How does a small helical protein grip a surface that is partly greasy and partly polar? The site on this target, an IrrE N-terminal-like domain-containing protein from Oceanobacillus, combines hydrophobic strands with loops and a helix that present charges, hydroxyls and backbone groups. A binder has to cover the former without leaving the latter cut off from water and unpaired.

The target sequence is MYYSDVEKFVEVLYKQLNIQTPAELSISAIAQALNIEIIYAASVSMRIDNYIVLPNTSQQNIWQCFGHELCHYFFHEGDQRFMHSLFVDLQENQANHFAYHFCIPTFMLDQLHIENVYDILQHFPVEFSFALHRLEMYHNNHFSLYEKTASYLTG

The starting minibinder, 89 residues long, is SKIELKFLKIAAIAKDKPPLHYEPLAQEFVDAFKDTLDEAEEFLLGVQEEIDNDPSLARKDYGMTYENASRLLETMLVVIEVAREQQAQ

Here is the predicted structure of the unmutated complex.
Amino acid sequence: MYYSDVEKFVEVLYKQLNIQTPAELSISAIAQALNIEIIYAASVSMRIDNYIVLPNTSQQNIWQCFGHELCHYFFHEGDQRFMHSLFVDLQENQANHFAYHFCIPTFMLDQLHIENVYDILQHFPVEFSFALHRLEMYHNNHFSLYEKTASYLTG
Amino acid sequence: SKIELKFLKIAAIAKDKPPLHYEPLAQEFVDAFKDTLDEAEEFLLGVQEEIDNDPSLARKDYGMTYENASRLLETMLVVIEVAREQQAQ
Repeated sequence: MYYSDVEKFVEVLYKQLNIQTPAELSISAIAQALNIEIIYAASVSMRIDNYIVLPNTSQQNIWQCFGHELCHYFFHEGDQRFMHSLFVDLQENQANHFAYHFCIPTFMLDQLHIENVYDILQHFPVEFSFALHRLEMYHNNHFSLYEKTASYLTG
Repeated sequence: SKIELKFLKIAAIAKDKPPLHYEPLAQEFVDAFKDTLDEAEEFLLGVQEEIDNDPSLARKDYGMTYENASRLLETMLVVIEVAREQQAQ
């Protein structure tokens, strides 16, 4: 199976944290292992240095926001105050992309033999629209690889 | 006041941006008043109270919807909380 750079990063990260199944996913455990301090607010999320602020909303939204802000923790050392708005948008888009893979890791989907959105919702604490988009990403990556391999074998 | 003037300058920028851009603006505001966080917080809570009592003031005074002004204010107040945690280190 060919993994993208983000999929490989997430797999390596979870292996280092000794997390292999969805049942082991825990904000408090992951934050503690990474020396991240969690603060809960009413409705906003952000990352400032080693502090991640999460909204006191649904479990699903909290998990998705954690994945988003964790990308900022790992990859976004620059101060957005001094960045052009285009660069801020690029960082936020990268963080959204990271959140899909961190919150619903490809290697866990492979182990569970996921076929539809309801299989994702059964195992992962995420919203329906988030799960549906992740499934589309998963199938598109899987389908593109299949087409490439099938073309080689039949051509 | 210096706090009010800085808030008005930030709000003028924020009104033309989506809320996902509020964090760096909130950091700029709080950074300006790191030595007077209690006064900055008191000001922001006062603004929140005013627009809670009359949501039309968000548009009239800041050119923002009530939702966006409240989001900016919450973002600033959370950045103050983080700044206090960092100062306690």

All structures and outcomes here are computed, and none comes from an experiment. Each variant is compared with the baseline, the best design up to that point, and every mutation is in the binder.

Is predicted binding worse or better with V78L?

Far worse. Val78, on the binder's helix 5, rests against the target's Val44, Met46 and Val53. With leucine, the binder cannot be placed reliably, so there are no new contacts to inspect. Leucine is also hydrophobic but reaches farther, which suggests a problem of fit.

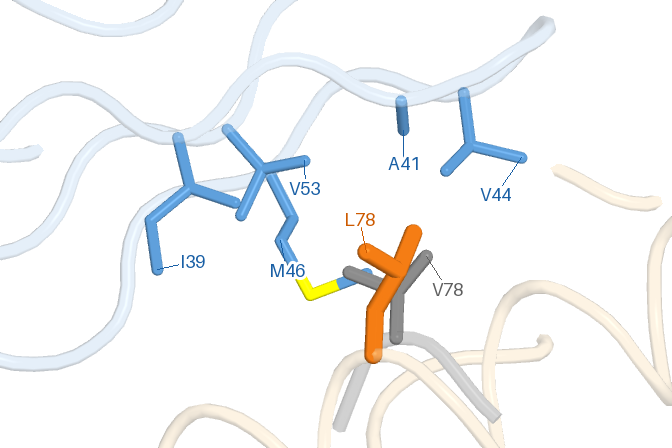
V78L beside target Val44, Met46 and Val53, with the old side chain gray, the new one orange and target residues blue. Dashes in these pictures mark polar contacts in a single prediction; the discussion ignores those that don't recur across predictions.

Suppose H21N and E74H go in together. What happens to binding?

It is predicted to fall sharply. In the baseline, binder His21 lies against target Ser85 and Val88 and hydrogen-bonds to Asp89, while binder Glu74 hydrogen-bonds to the target backbone at Ala42 and Ser43 and to the Ser43 side chain. The variant has no dependable modelled arrangement. Disturbing either polar anchor could be responsible.

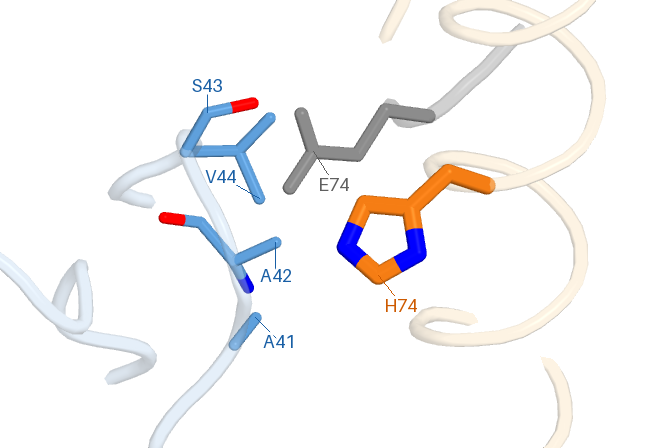
E74H with target Ala42, Ser43 and Val44.

Would you agree that E23L with T75I makes a better predicted binder than the baseline?

No, it is about equal. Leu23 touches target Met46 just as Glu23 does, and Ile75 settles against target Val44 and Met46, which Thr75 only grazes. The extra hydrophobic contact brings no net gain, though opposing effects could cancel. Neither mutation is kept.

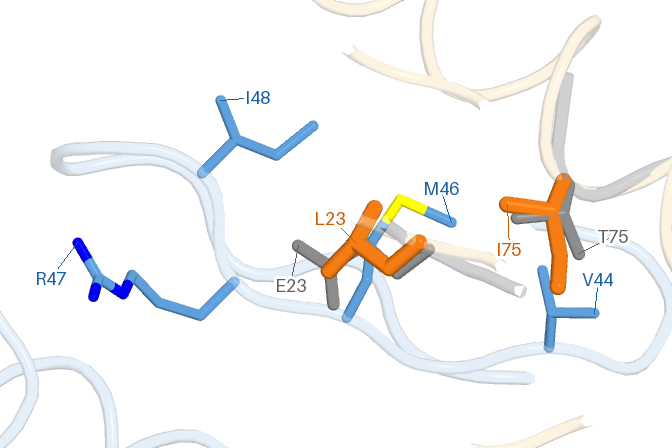
E23L and T75I with target Val44, Met46 and Ile48.

Should Q86N be avoided?

Yes, predicted binding drops. Binder Gln86 hydrogen-bonds to target Asp49 and leans on Tyr51. Asn86 keeps the tyrosine contact but loses the hydrogen bond, probably because its amide sits on a side chain one carbon shorter.

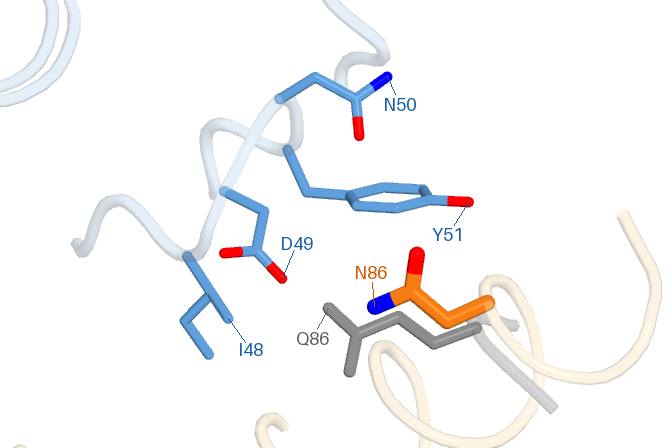
Q86N with target Asp49 and Tyr51.

Is the pairing of E23D and V82L deleterious to binding?

Yes, severely so in the prediction. Binder Glu23 contacts target Met46, and binder Val82 sits against target Ile48 and Tyr51. The variant yields no trustworthy complex. Aspartate may hold its charge awkwardly near the methionine, or leucine may fit the strands poorly; the two cannot be separated here.

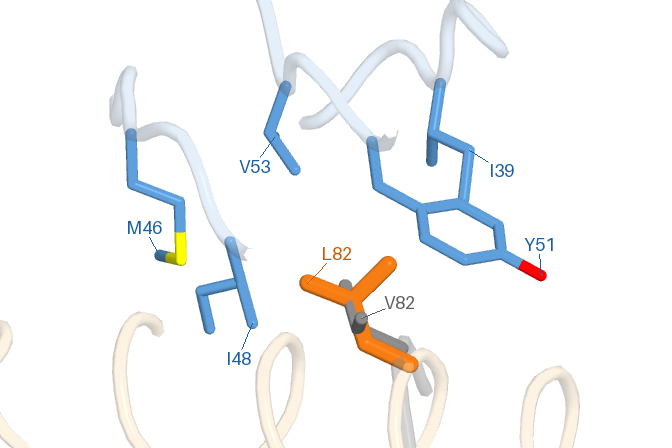
V82L with target Ile48, Tyr51 and Val53.

Does E85R make predicted binding worse or better?

Better. Binder Glu85 touches only target Tyr51, whereas Arg85 reaches Ile39 as well, and binder Thr75 gains contact with target Met46. No salt bridge appears, so the benefit may come from arginine's long chain covering more of the hydrophobic strands. E85R joins the baseline.

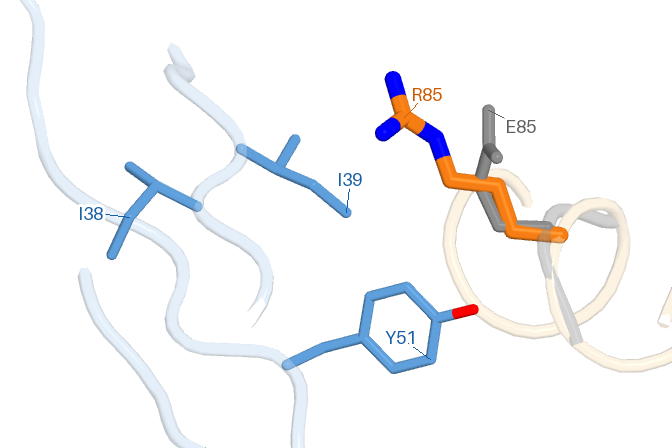
E85R with target Ile39 and Tyr51.

What happens to binding if E23V and E28Q are introduced?

It is predicted to increase. Val23 keeps the contact with target Met46 without putting a charge beside it. Glu28 hardly reaches target Arg81, but Gln28 lies against it and hydrogen-bonds to its backbone. Binder Gln27 also gains target Ile48, while binder Pro24, Arg71 and Thr75 loosen from target Arg81, Val44 and Met46, respectively. Either mutation could supply the gain, and both are carried forward.

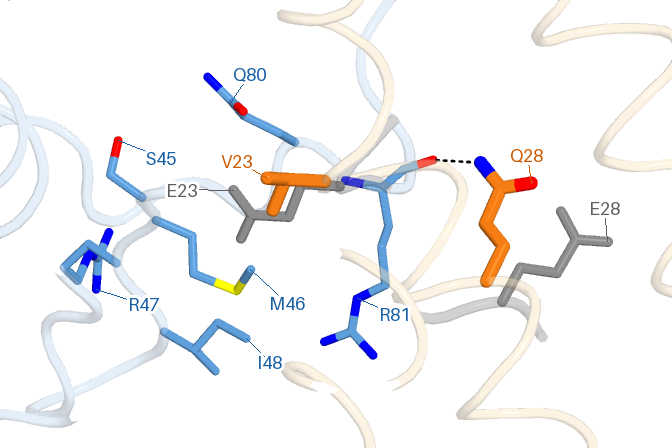
E23V and E28Q with target Met46, Ile48 and Arg81.

Is it fair to claim that R71I with V82I beats the baseline?

Yes, it is predicted to bind better. Ile82 meets target Ile48 and Tyr51 as Val82 does, adding a carbon while keeping valine's branch near the backbone. Arg71 only brushes target Ser43 and Val44, and Ile71 only Val44. Binder Pro24 regains target Arg81. Fuller packing at position 82 is plausible, but removing the charge at 71 may also matter. Both mutations enter the baseline.

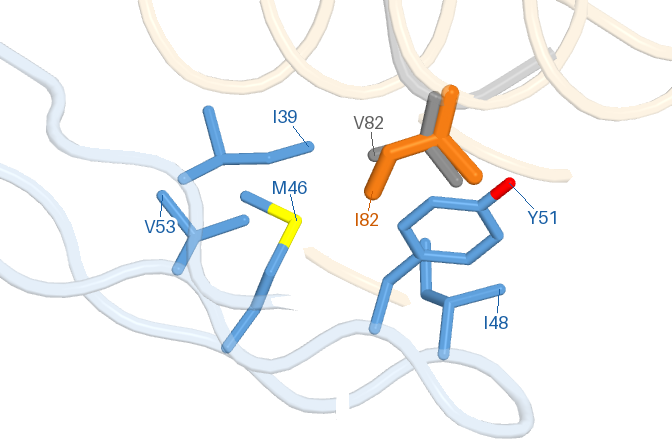
V82I with target Ile48, Tyr51 and Val53.

Should the combination of P24A and L73A be avoided?

Not necessarily; it is neutral in the prediction. Ala24 touches target Gln80 and Arg81 as proline does, and binder position 73 makes no lasting contact with the target as either leucine or alanine. The baseline stays as it is.

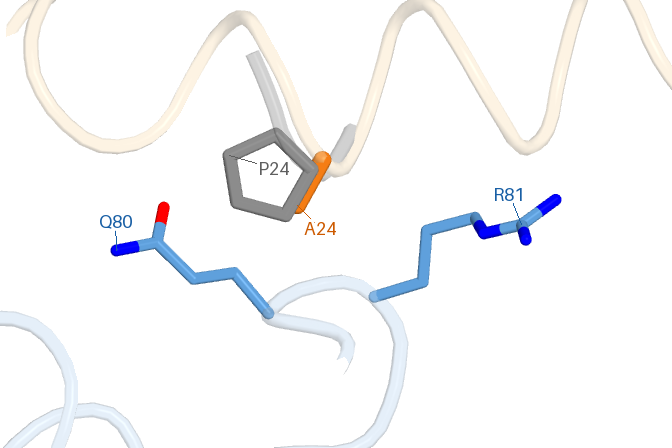
P24A with target Gln80 and Arg81.

Are T75W and Q89W together deleterious?

Yes, predicted binding is much weaker. Trp75 presses on target Val44 and Met46, where threonine makes only glancing contact. At the binder's tip, Gln89 hydrogen-bonds to target Tyr51, and Trp89 finds no stable partner. Crowding at 75, the lost bond, or both could explain the drop.

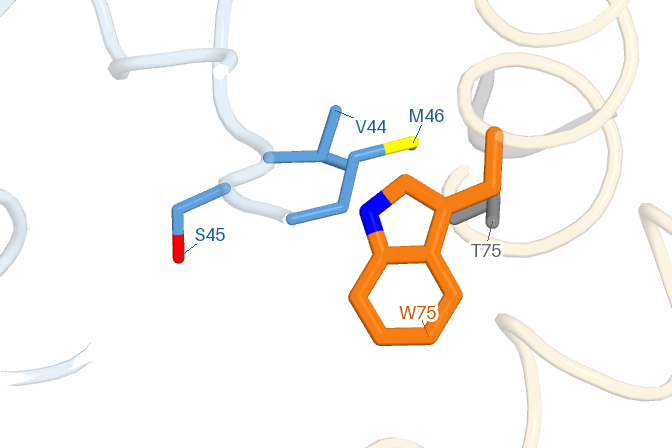
T75W with target Val44, Ser45 and Met46.

Is predicted binding worse or better with P24K and Q86N?

Worse. Lys24 retains proline's contacts with target Gln80 and Arg81 and adds a hydrogen bond to the Met83 backbone. Asn86, however, gives up glutamine's bond to target Asp49 and scarcely reaches it or Tyr51. Since Q86N alone also hurts the starting design, it is the likelier cause.

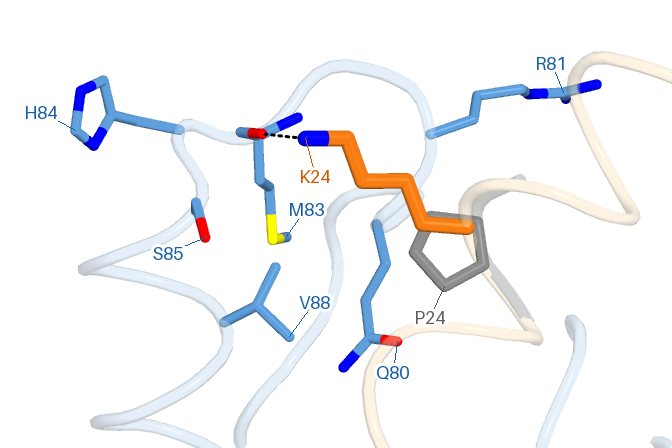
P24K with target Gln80, Arg81 and Met83.

Suppose the binder takes P24H and Q28W. What happens?

Predicted binding stays put. His24 keeps target Gln80, hydrogen-bonds to its backbone and trades Arg81 for Val88. Trp28 rests on target Phe82 in place of glutamine's hold on Arg81, and binder Lys34 comes close to that arginine's like charge. Gains and losses seem to balance, and neither mutation is kept.

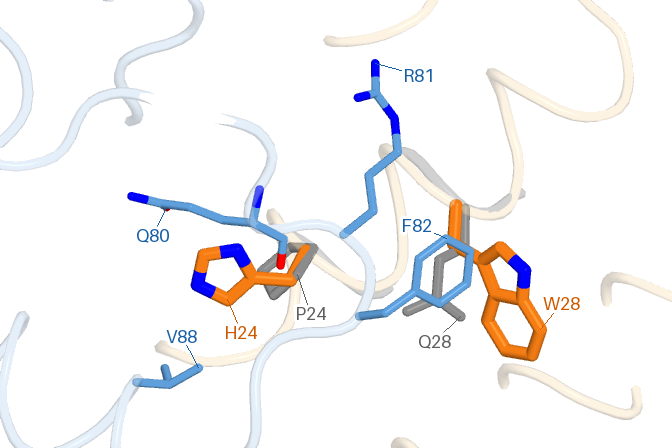
P24H and Q28W with target Gln80, Arg81, Phe82 and Val88.

Would you agree that T75I alone improves on the baseline?

No, it is predicted to bind worse. Ile75 turns threonine's faint touch on target Val44 and Met46 into full contact, but binder Val79 loses Met46, so the larger residue may displace its neighbor. The earlier neutral result with T75I involves a different baseline and also E23L, either of which might mask a cost.

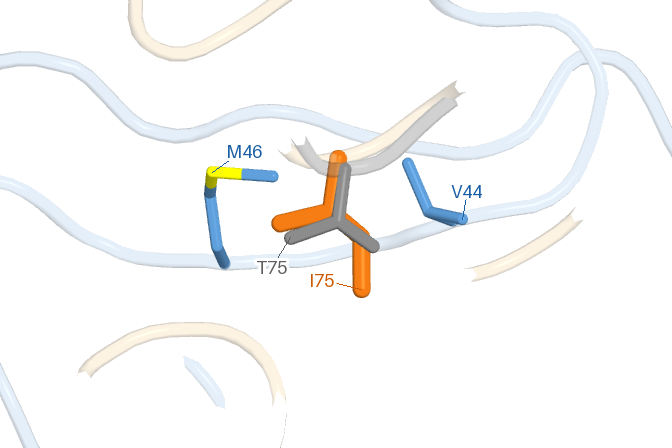
T75I with target Val44 and Met46.

Is E74I a mutation to avoid?

Yes, predicted binding drops steeply. Ile74 still touches target Ala42 and Val44, but cannot accept the hydrogen bonds that glutamate takes from Ala42 and Ser43. The binder shifts: its Leu20 leaves target Glu92 for Gln80 and Arg81, and its His21 leaves target Ser85 and Val88 for Arg81. The carboxylate appears to hold the binder in register, consistent with the poor result of the variant containing E74H.

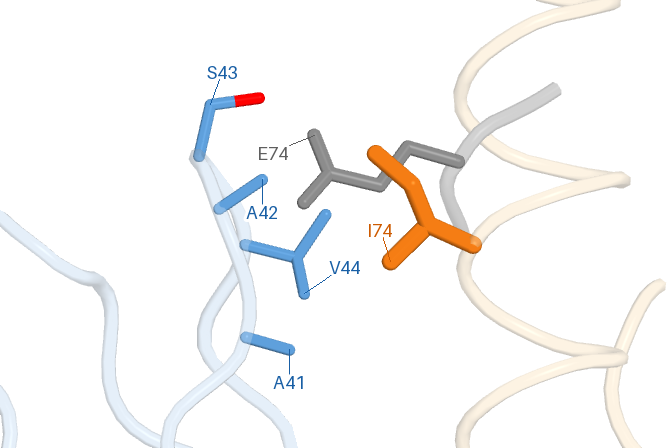
E74I with target Ala42, Ser43 and Val44.

Is P24Q deleterious to binding?

No, it is predicted to be neutral. Gln24 lies against target Gln80 and Arg81 just as Pro24 does, suggesting that this contact does not need the proline ring. The baseline keeps proline.

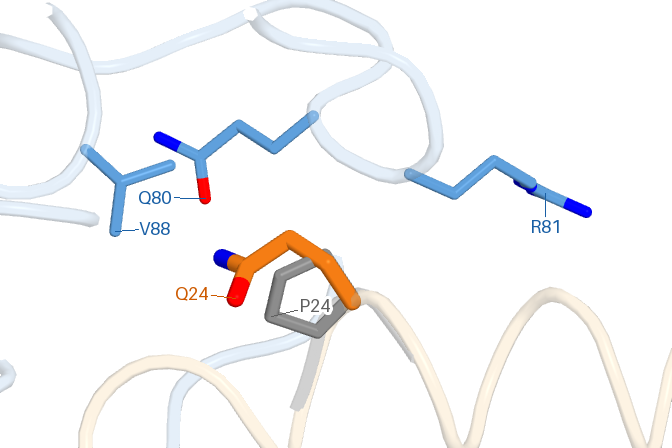
P24Q with target Gln80, Arg81 and Val88.

Which design comes out best overall?

The one carrying E23V, E28Q, R71I, V82I and E85R, which is predicted to bind far better than the start. Its sequence is SKIELKFLKIAAIAKDKPPLHYVPLAQQFVDAFKDTLDEAEEFLLGVQEEIDNDPSLARKDYGMTYENASILLETMLVVIEIARRQQAQ

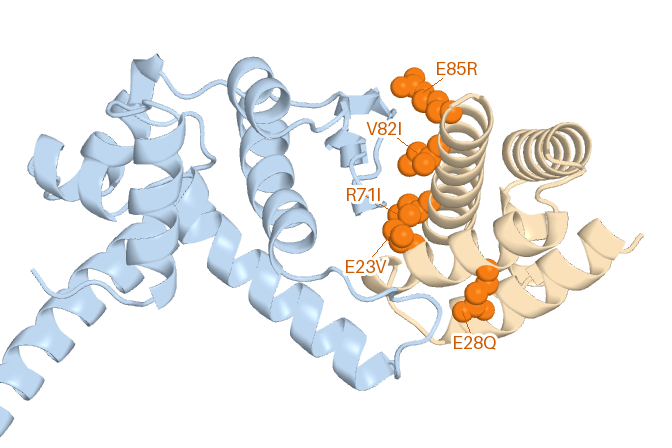
The whole final complex, with the target pale blue, the binder pale orange and side chains that differ from the start as orange spheres.

What does this target want from a binder?

The predictions favor a hydrophobic stripe on helix 5 with polar anchors at both ends. Binder Val78, Val79 and Ile82 cover target Met46, Ile48, Tyr51 and Val53, and binder Arg85 extends that cover to target Ile39. At one end, the target's Ala42 and Ser43 prefer glutamate at binder position 74. At the other, binder Gln86 and Gln89 reach target Asp49 and Tyr51.

On helix 2, the favored design pairs His21 with target Asp89, Val23 with target Met46, and Gln28 and Asp31 with target Arg81, the aspartate through a salt bridge, although no variant isolates these contributions. Binder position 24 tolerates several side chains.

The predictions argue against leucine at 78, a shorter amide at 86, a hydrophobic residue at 74 and added bulk at 75. Leucine at 82 and tryptophan at 89 are suspect, but appear only alongside other mutations. Here, side chain shape and the reach of hydrogen bonds seem to count for more than added hydrophobic surface.